# Mutating a nanobody against a RelE/StbE toxin

The target is a RelE/StbE family addiction module toxin from Pseudomonadota.

Target sequence: MENKIEWTQKAIRELSKIDRRYHTAIRNKVNQLATFPQVNLDVKHLDGSTYRLRHGDYRIFFQYIEEVPKIIKIQKISRRTSQTYKN

Starting nanobody, numbered sequentially along the chain: EVQLVESGGGVVQPGGSLRLSCAASGFTRGIYRMYWYRQAAGIERELIASISSSGNTYYVDSVKGRFTISRDNSENTMYLQMNSLRAEDTGLYYCAAAGLVVLGPLGLYATYWGQGTLVTVSS

In silico complex, binder last:
């Protein structure tokens, strides 16, 4: 049985601030968590029930609630530190 | 504006019954799933029951057979019939609902919360 993917209001606001050309790719990557933990994704366990999914320059923080239904709660999206150290 | 408003909480004796209601408004694209959570003092909020738009239900073991969740999709109202109440059922009961929101062409399921209704089970 697949996980249900739900977004917090915070995560939706954070997505809305990202350039809209990236929105579909981010949503599609997040939707692959429907089979978490059976995924081929760059996911790191952080603390408690919290995990981080990496997608390009973005870090997507989610909680995995192992109830019935199993829920992936998308809590936060942030961009990794800039790689422009020159100049 | 999305709102969830709980009602039906109160004080009841052990073995008694209560019926909680949650009225949802502002969900212009429907509600995919609704939830009841409860929070006892000093404890994190716990999911106790849920119901999908297709009527699939879930209950945690501690309420199975005593509580019944139901949903009136035409009014976006969810109910929790609580029977055979026990002292350990005392707490603040929250309604939550997952609904579709749009961000440009993108659809996402977002969770909204009510303010809670207090249930006290005591002699």
């Amino acid at each position: 049985m697949e996980n249900k993917i739900e977004w917090t209001q915070k995560a939706i606001r954070e997505l809305s601030k990202i350039d809209r050309r990236y929105h579909t790719a981010i949503r599609n990557k997040v939707n692959q968590l429907a089979t978490f933990p059976q995924v081929n994704l760059d996911v790191k366990h952080l603390d408690g029930s919290t995990y981080r999914l990496r997608h390009g320059d973005y870090r997507i923080f989610f909680q995995y609630i192992e109830e019935v239904p199993k829920i992936i709660k998308i809590q936060k999206i942030s961009r990794r530190t800039s790689q422009t150290y020159k100049n | 504006e999305v709102q969830l408003v709980e009602s039906g909480g109160g004080v009841v004796q052990p073995g008694g019954s209560l019926r909680l209601s949650c009225a949802a408004s502002g969900f212009t694209r429907g509600i995919y799933r609704m939830y009841w959570y409860r929070q006892a003092a000093g404890i994190e909020r716990e999911l106790i029951a849920s119901i999908s738009s297709s009527g699939n239900t879930y209950y945690v073991d501690s309420v199975k057979g005593r509580f019944t969740i139901s949903r009136d999709n035409s009014e976006n109202t969810m109910y929790l019939q609580m029977n055979s109440l026990r002292a350990e059922d005392t707490g603040l009961y929250y309604c939550a609902a997952a609904g579709l929101v749009v961000l440009g062409p993108l659809g996402l399921y977002a969770t909204y919360w009510g303010q809670g209704t207090l249930v006290t089970v005591s002699s």

All structures here are generated by computer, and the effects on binding are predicted from them rather than measured.

## 1. What does G107P do in CDR3?

The binder's Gly107 makes a backbone hydrogen bond to target Arg27. The mutant is predicted to bind far more weakly than the starting design, and it has no reliable bound pose. Proline restricts the backbone and removes its amide hydrogen, either of which could upset this part of the loop.

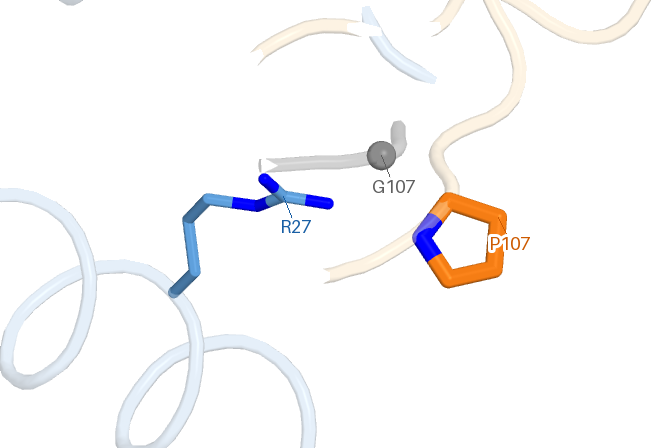
G107P beside target Arg27, with the old side chain in gray, the new one in orange and target residues in blue. These views use one predicted model apiece and draw its polar contacts as dashes; the text goes by what most predictions agree on, which may be fewer bonds.

## 2. How do G99P and A110G fare together?

Both sit in CDR3, where Gly99 has no lasting target contact and Ala110 grazes target Trp7, Gln9 and Ile12. The pair is computed to be strongly unfavorable, and the binder's placement becomes uncertain. Stiffening one point and loosening another may reshape the loop, but neither mutation can be blamed alone.

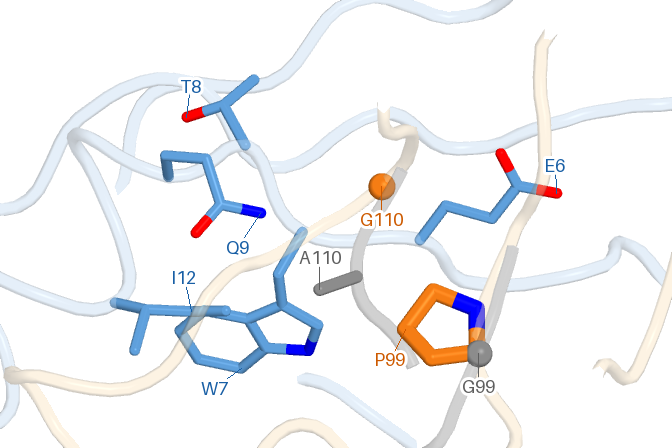
G99P and A110G laid onto the earlier pose, with target Glu6, Trp7, Thr8, Gln9 and Ile12.

## 3. What happens with V101W?

Val101 in CDR3 makes no consistent contact with the target. Tryptophan here is expected to reduce affinity sharply. No dependable complex emerges, perhaps because the large indole ring crowds the loop or the nearby target surface.

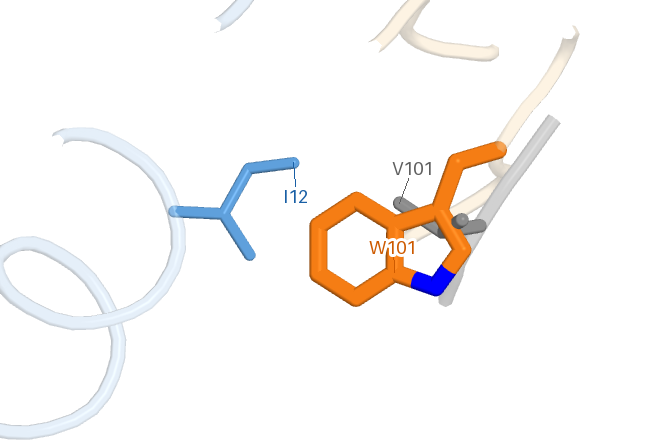
V101W near target Ile12.

## 4. How does the interface respond to L103T?

Leu103 in CDR3 rests against Leu15, Ser16 and His23 on the target's helices. This mutant underperforms in silico by a wide margin and cannot be placed with confidence. Threonine is shorter and more polar, so it probably cannot cover this patch as leucine does.

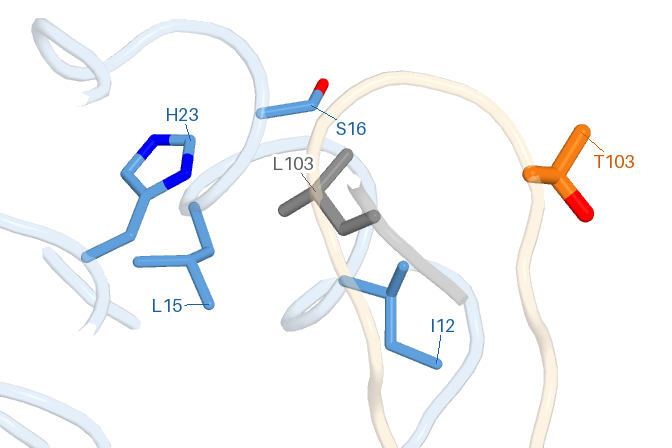
L103T laid onto the earlier pose, with target Ile12, Leu15, Ser16 and His23.

## 5. What does R29F do in CDR1?

The binder's Arg29 has no regular partner on the target. Exchanging its charge for an aromatic ring is computed to be highly unfavorable. The pose becomes uncertain, and the contacts do not explain why.

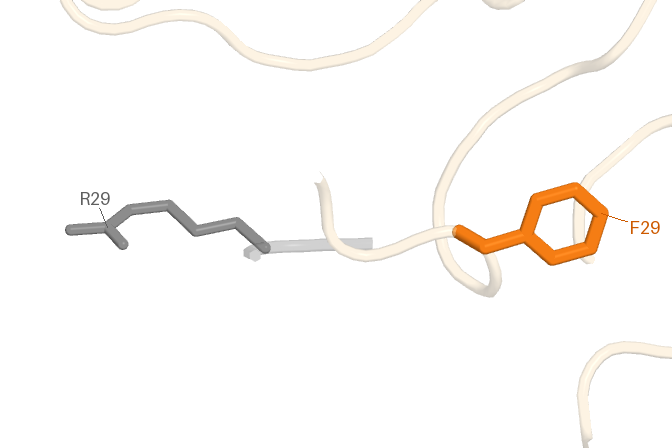
R29F laid onto the earlier pose, with no target residue close enough to draw.

## 6. What comes of pairing G30S with G107P?

Gly30 in CDR1 holds no stable contact, while the backbone of Gly107 hydrogen-bonds to target Arg27. Much weaker binding is predicted, with no trustworthy pose. G107P had this effect alone, so it probably suffices here, and the contribution of G30S is unknown.

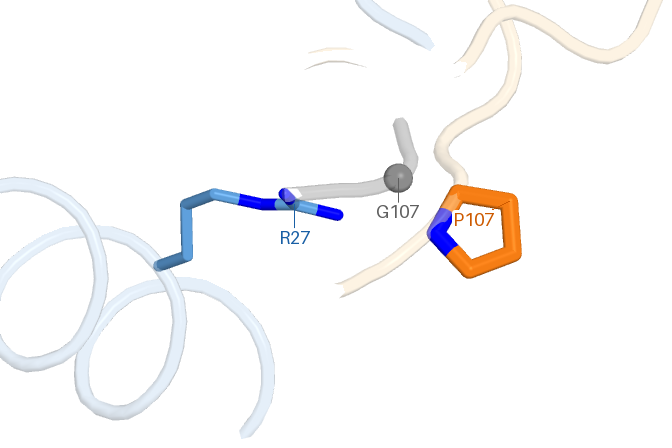
G107P next to target Arg27.

## 7. What is the effect of A110S?

The binder's Ala110 lightly touches target Trp7, Gln9 and Ile12. Serine is expected to reduce affinity, so the starting design remains the best so far. No clear pose is found; the added hydroxyl may be poorly accommodated in a tight, partly nonpolar spot.

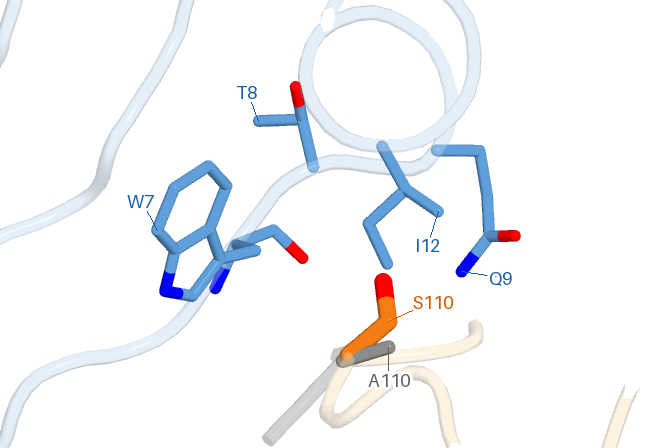
A110S laid onto the earlier pose, with target Trp7, Thr8, Gln9 and Ile12.

## 8. What do G107Y and A110G do together?

Gly107 bonds through its backbone to target Arg27, and Ala110 brushes target Trp7, Gln9 and Ile12. The mutant is predicted to bind more tightly and becomes the best design so far, carrying both mutations forward.

Tyr107 only grazes Arg27, and Gly110 keeps the same light contacts as alanine. Elsewhere, binder Tyr58 gains packing against target Glu67, and binder Val101 against target Ile12. The nanobody may be settling more closely, though neither mutation can take sole credit.

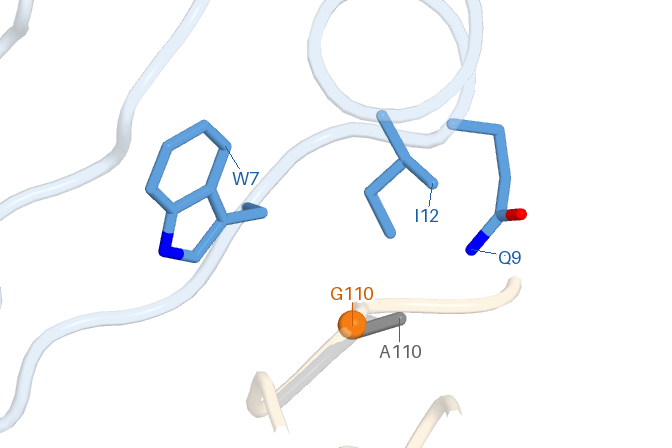
A110G with target Trp7, Gln9 and Ile12.

## 9. How does Y35H fare?

In the best design so far, Tyr35 of CDR1 hydrogen-bonds to target Glu6 and lies against both Glu6 and Ile71. Histidine underperforms in silico. It keeps no firm target contact, binder Tyr58 loses its hold on target Glu67, and binder Val101 loses its packing on target Ile12. These losses, with nothing gained, probably explain the result.

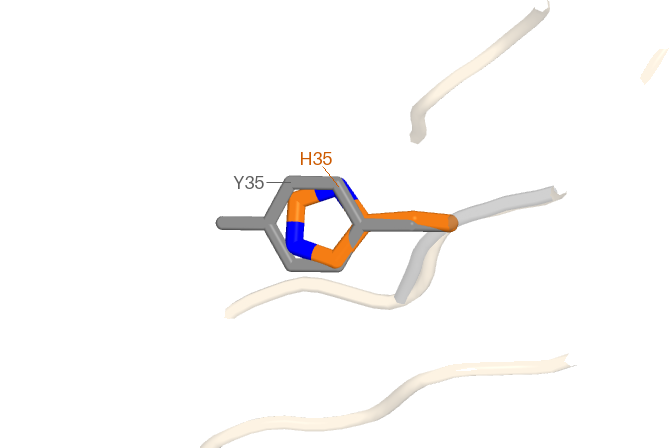
Y35H with the old binder laid onto the new pose and no target residue close enough to draw.

## 10. How does Y35Q fare?

This mutation replaces the same tyrosine, with its contacts to target Glu6 and Ile71. Glutamine is expected to enhance affinity, and Y35Q joins the best design so far.

Gln35 has no lasting target contact either, but binder Arg33 leaves target Pro69 and forms a salt bridge with Glu6. Binder Tyr109 and Thr111 gain packing on target Lys4 and Glu6 respectively, while Tyr58 again lets go of Glu67. Since histidine also gave up the tyrosine's contacts, the benefit probably comes from this rearrangement.

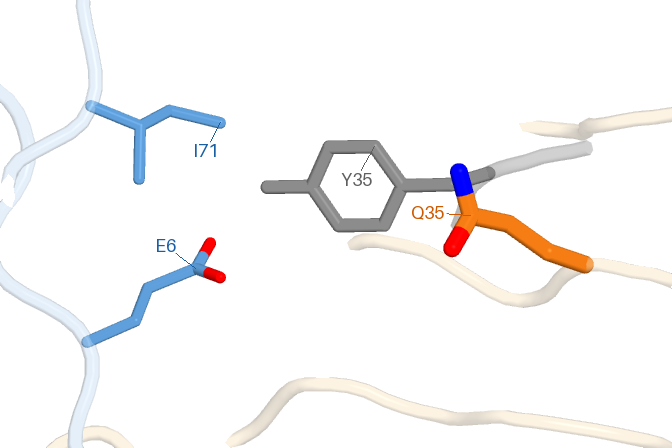
Y35Q with target Glu6 and Ile71.

## 11. What follows from L106T and Y109V?

In CDR3, Leu106 lies against target His23, Thr24 and Arg27, while Tyr109 rests on target Lys4 and pairs its backbone with that of target Trp7. The combination is computed to be unfavorable.

Thr106 gains a hydrogen bond to Arg27 but loses Thr24. Val109 keeps the backbone bond but loses Lys4, and binder Tyr32 loses its packing on Lys4 and its hydrogen bond to target Glu6. The new polar contact apparently does not repay these losses.

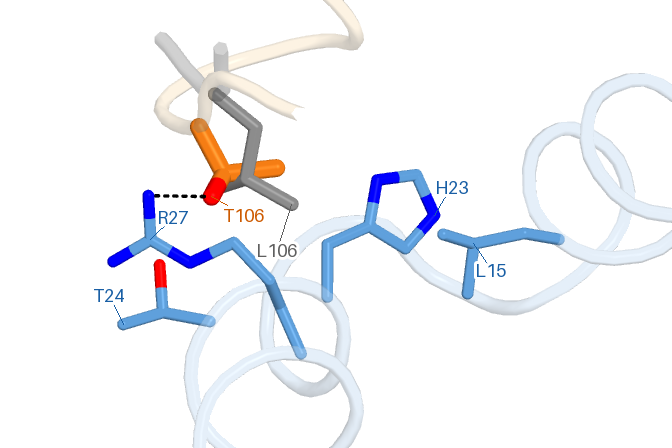
L106T with target Leu15, His23, Thr24 and Arg27.

## 12. What about L108W with Y112H?

Leu108 in CDR3 sits against target Trp7, and Tyr112 against target Gln9 and Ile12. A large drop in affinity is predicted, and the mutant has no convincing pose. Extra bulk at 108 or a smaller, more polar ring at 112 could be responsible.

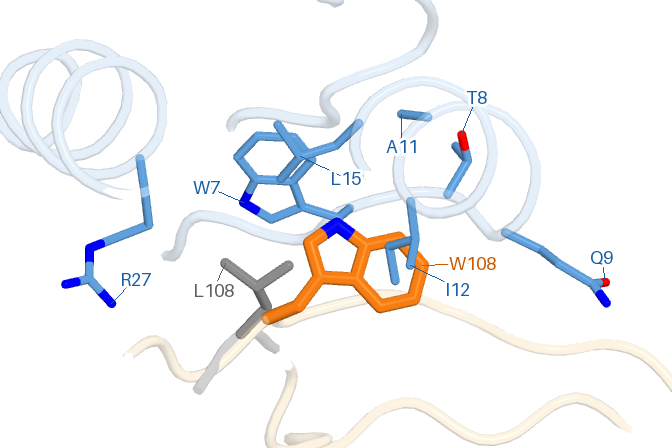
L108W laid onto the earlier pose, with target Trp7, Thr8, Gln9, Ala11, Ile12, Leu15 and Arg27.

## 13. What do P105D and T111V change?

In CDR3, Pro105 has no consistent target contact, while Thr111 leans on target Glu6 and makes backbone hydrogen bonds with target Trp7 and Gln9. This mutant outperforms the best design so far in silico, and both mutations are kept.

Asp105 forms a salt bridge with target Arg20. Val111, similar in shape to threonine, retains the Glu6 and Trp7 contacts but not the Gln9 bond. The new charge pair is a plausible source of the gain, although neither mutation is tested alone.

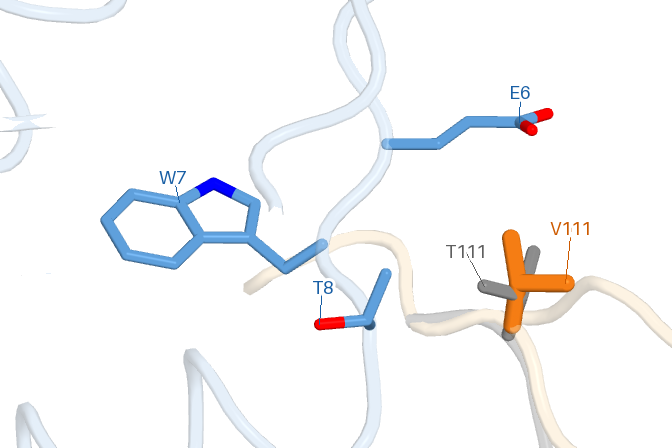
T111V with target Glu6, Trp7 and Thr8.

## 14. How do I31T and V101W behave together?

Ile31 in CDR1 has no regular target partner, and Val101 now just brushes target Ile12. The pair is expected to reduce affinity greatly.

Thr31 still finds no partner, while Trp101 and binder Leu108 press against Ile12. However, binder Tyr32 loses target Lys4 and its bond to Glu6, the Arg33 salt bridge breaks, and binder Glu44 approaches the like charge of target Glu67. The nanobody seems to shift, gaining local packing at a cost elsewhere.

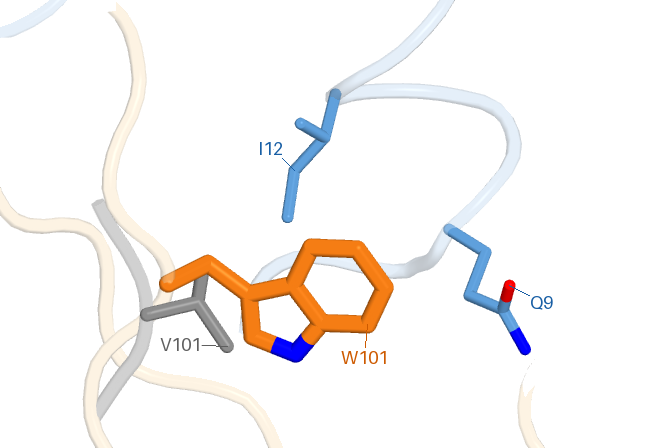
V101W with target Gln9 and Ile12.

## 15. What happens when V101W comes with V102P?

Val101 makes slight contact with target Ile12, and its CDR3 neighbor Val102 has no stable contact. The mutant is predicted to bind much more weakly, and its pose is unresolved. Every mutant containing Trp101 has fared badly, which suggests excess bulk, though proline may add strain.

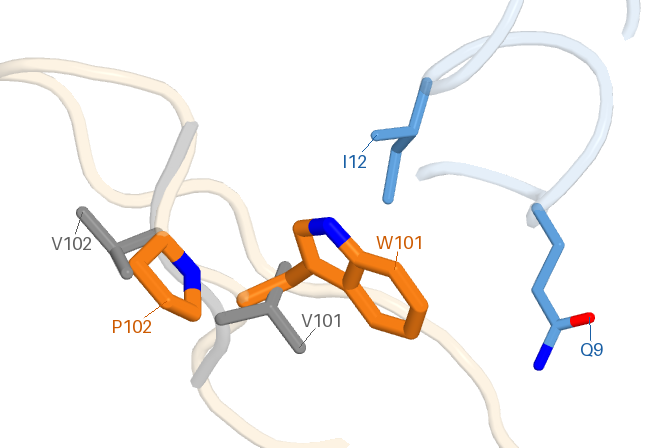
V101W and V102P with target Gln9 and Ile12.

## 16. What is the effect of G110T?

The binder's Gly110 skims target Trp7 and Ile12. Threonine is computed to be strongly unfavorable. It hydrogen-bonds to the Trp7 backbone and packs against Ile12, but binder Val111 loses its own backbone bond to Trp7, and binder Tyr109 comes off target Lys4. A branched side chain here probably pushes the loop away from the target strand.

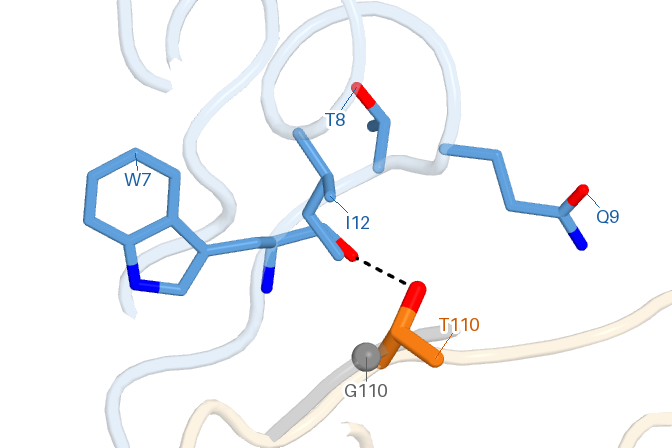
G110T with target Trp7, Thr8, Gln9 and Ile12.

## The resulting design

The best design overall carries Y35Q, P105D, G107Y, A110G and T111V. It is predicted to bind far more tightly than the starting nanobody, with a confidently modelled interface.

Its sequence: EVQLVESGGGVVQPGGSLRLSCAASGFTRGIYRMQWYRQAAGIERELIASISSSGNTYYVDSVKGRFTISRDNSENTMYLQMNSLRAEDTGLYYCAAAGLVVLGDLYLYGVYWGQGTLVTVSS

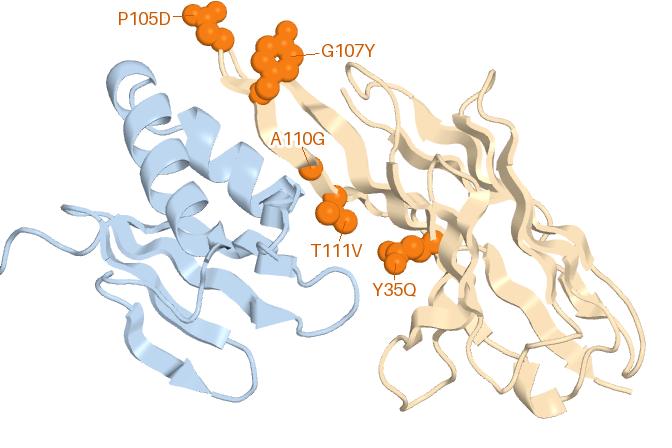
The whole final complex, with the target in pale blue, the binder in pale orange and the side chains that differ from the start as orange spheres.

## What does this target want from a binder?

The predictions favor a CDR3 that follows the target strand around Trp7 and reaches across the helices. Binder Tyr109 and Val111 pair their backbones with Trp7, and position 110 between them does best when very small. Leucines at 103, 106 and 108 supply nonpolar packing over target Leu15, Ser16, His23, Arg27 and Trp7, with the most direct evidence for Leu103. The rings of Tyr109 and Tyr112 cover target Lys4 and Glu6, and Gln9 and Ile12, respectively. Position 107 accepts tyrosine, at least alongside Gly110, and bonds to Arg27 through its backbone.

The favored design also matches charges, with binder Arg33 opposite target Glu6 and binder Asp105 opposite target Arg20. Binder Tyr32 adds a hydrogen bond to Glu6, and glutamine is preferred over tyrosine or histidine at binder position 35.

In the binder, the predictions argue against proline at 107, tryptophan at 101, threonine at 103, serine or threonine at 110, and phenylalanine at 29. They also disfavor mutants that gain a local contact while losing their grip on the target strand from Lys4 to Trp7.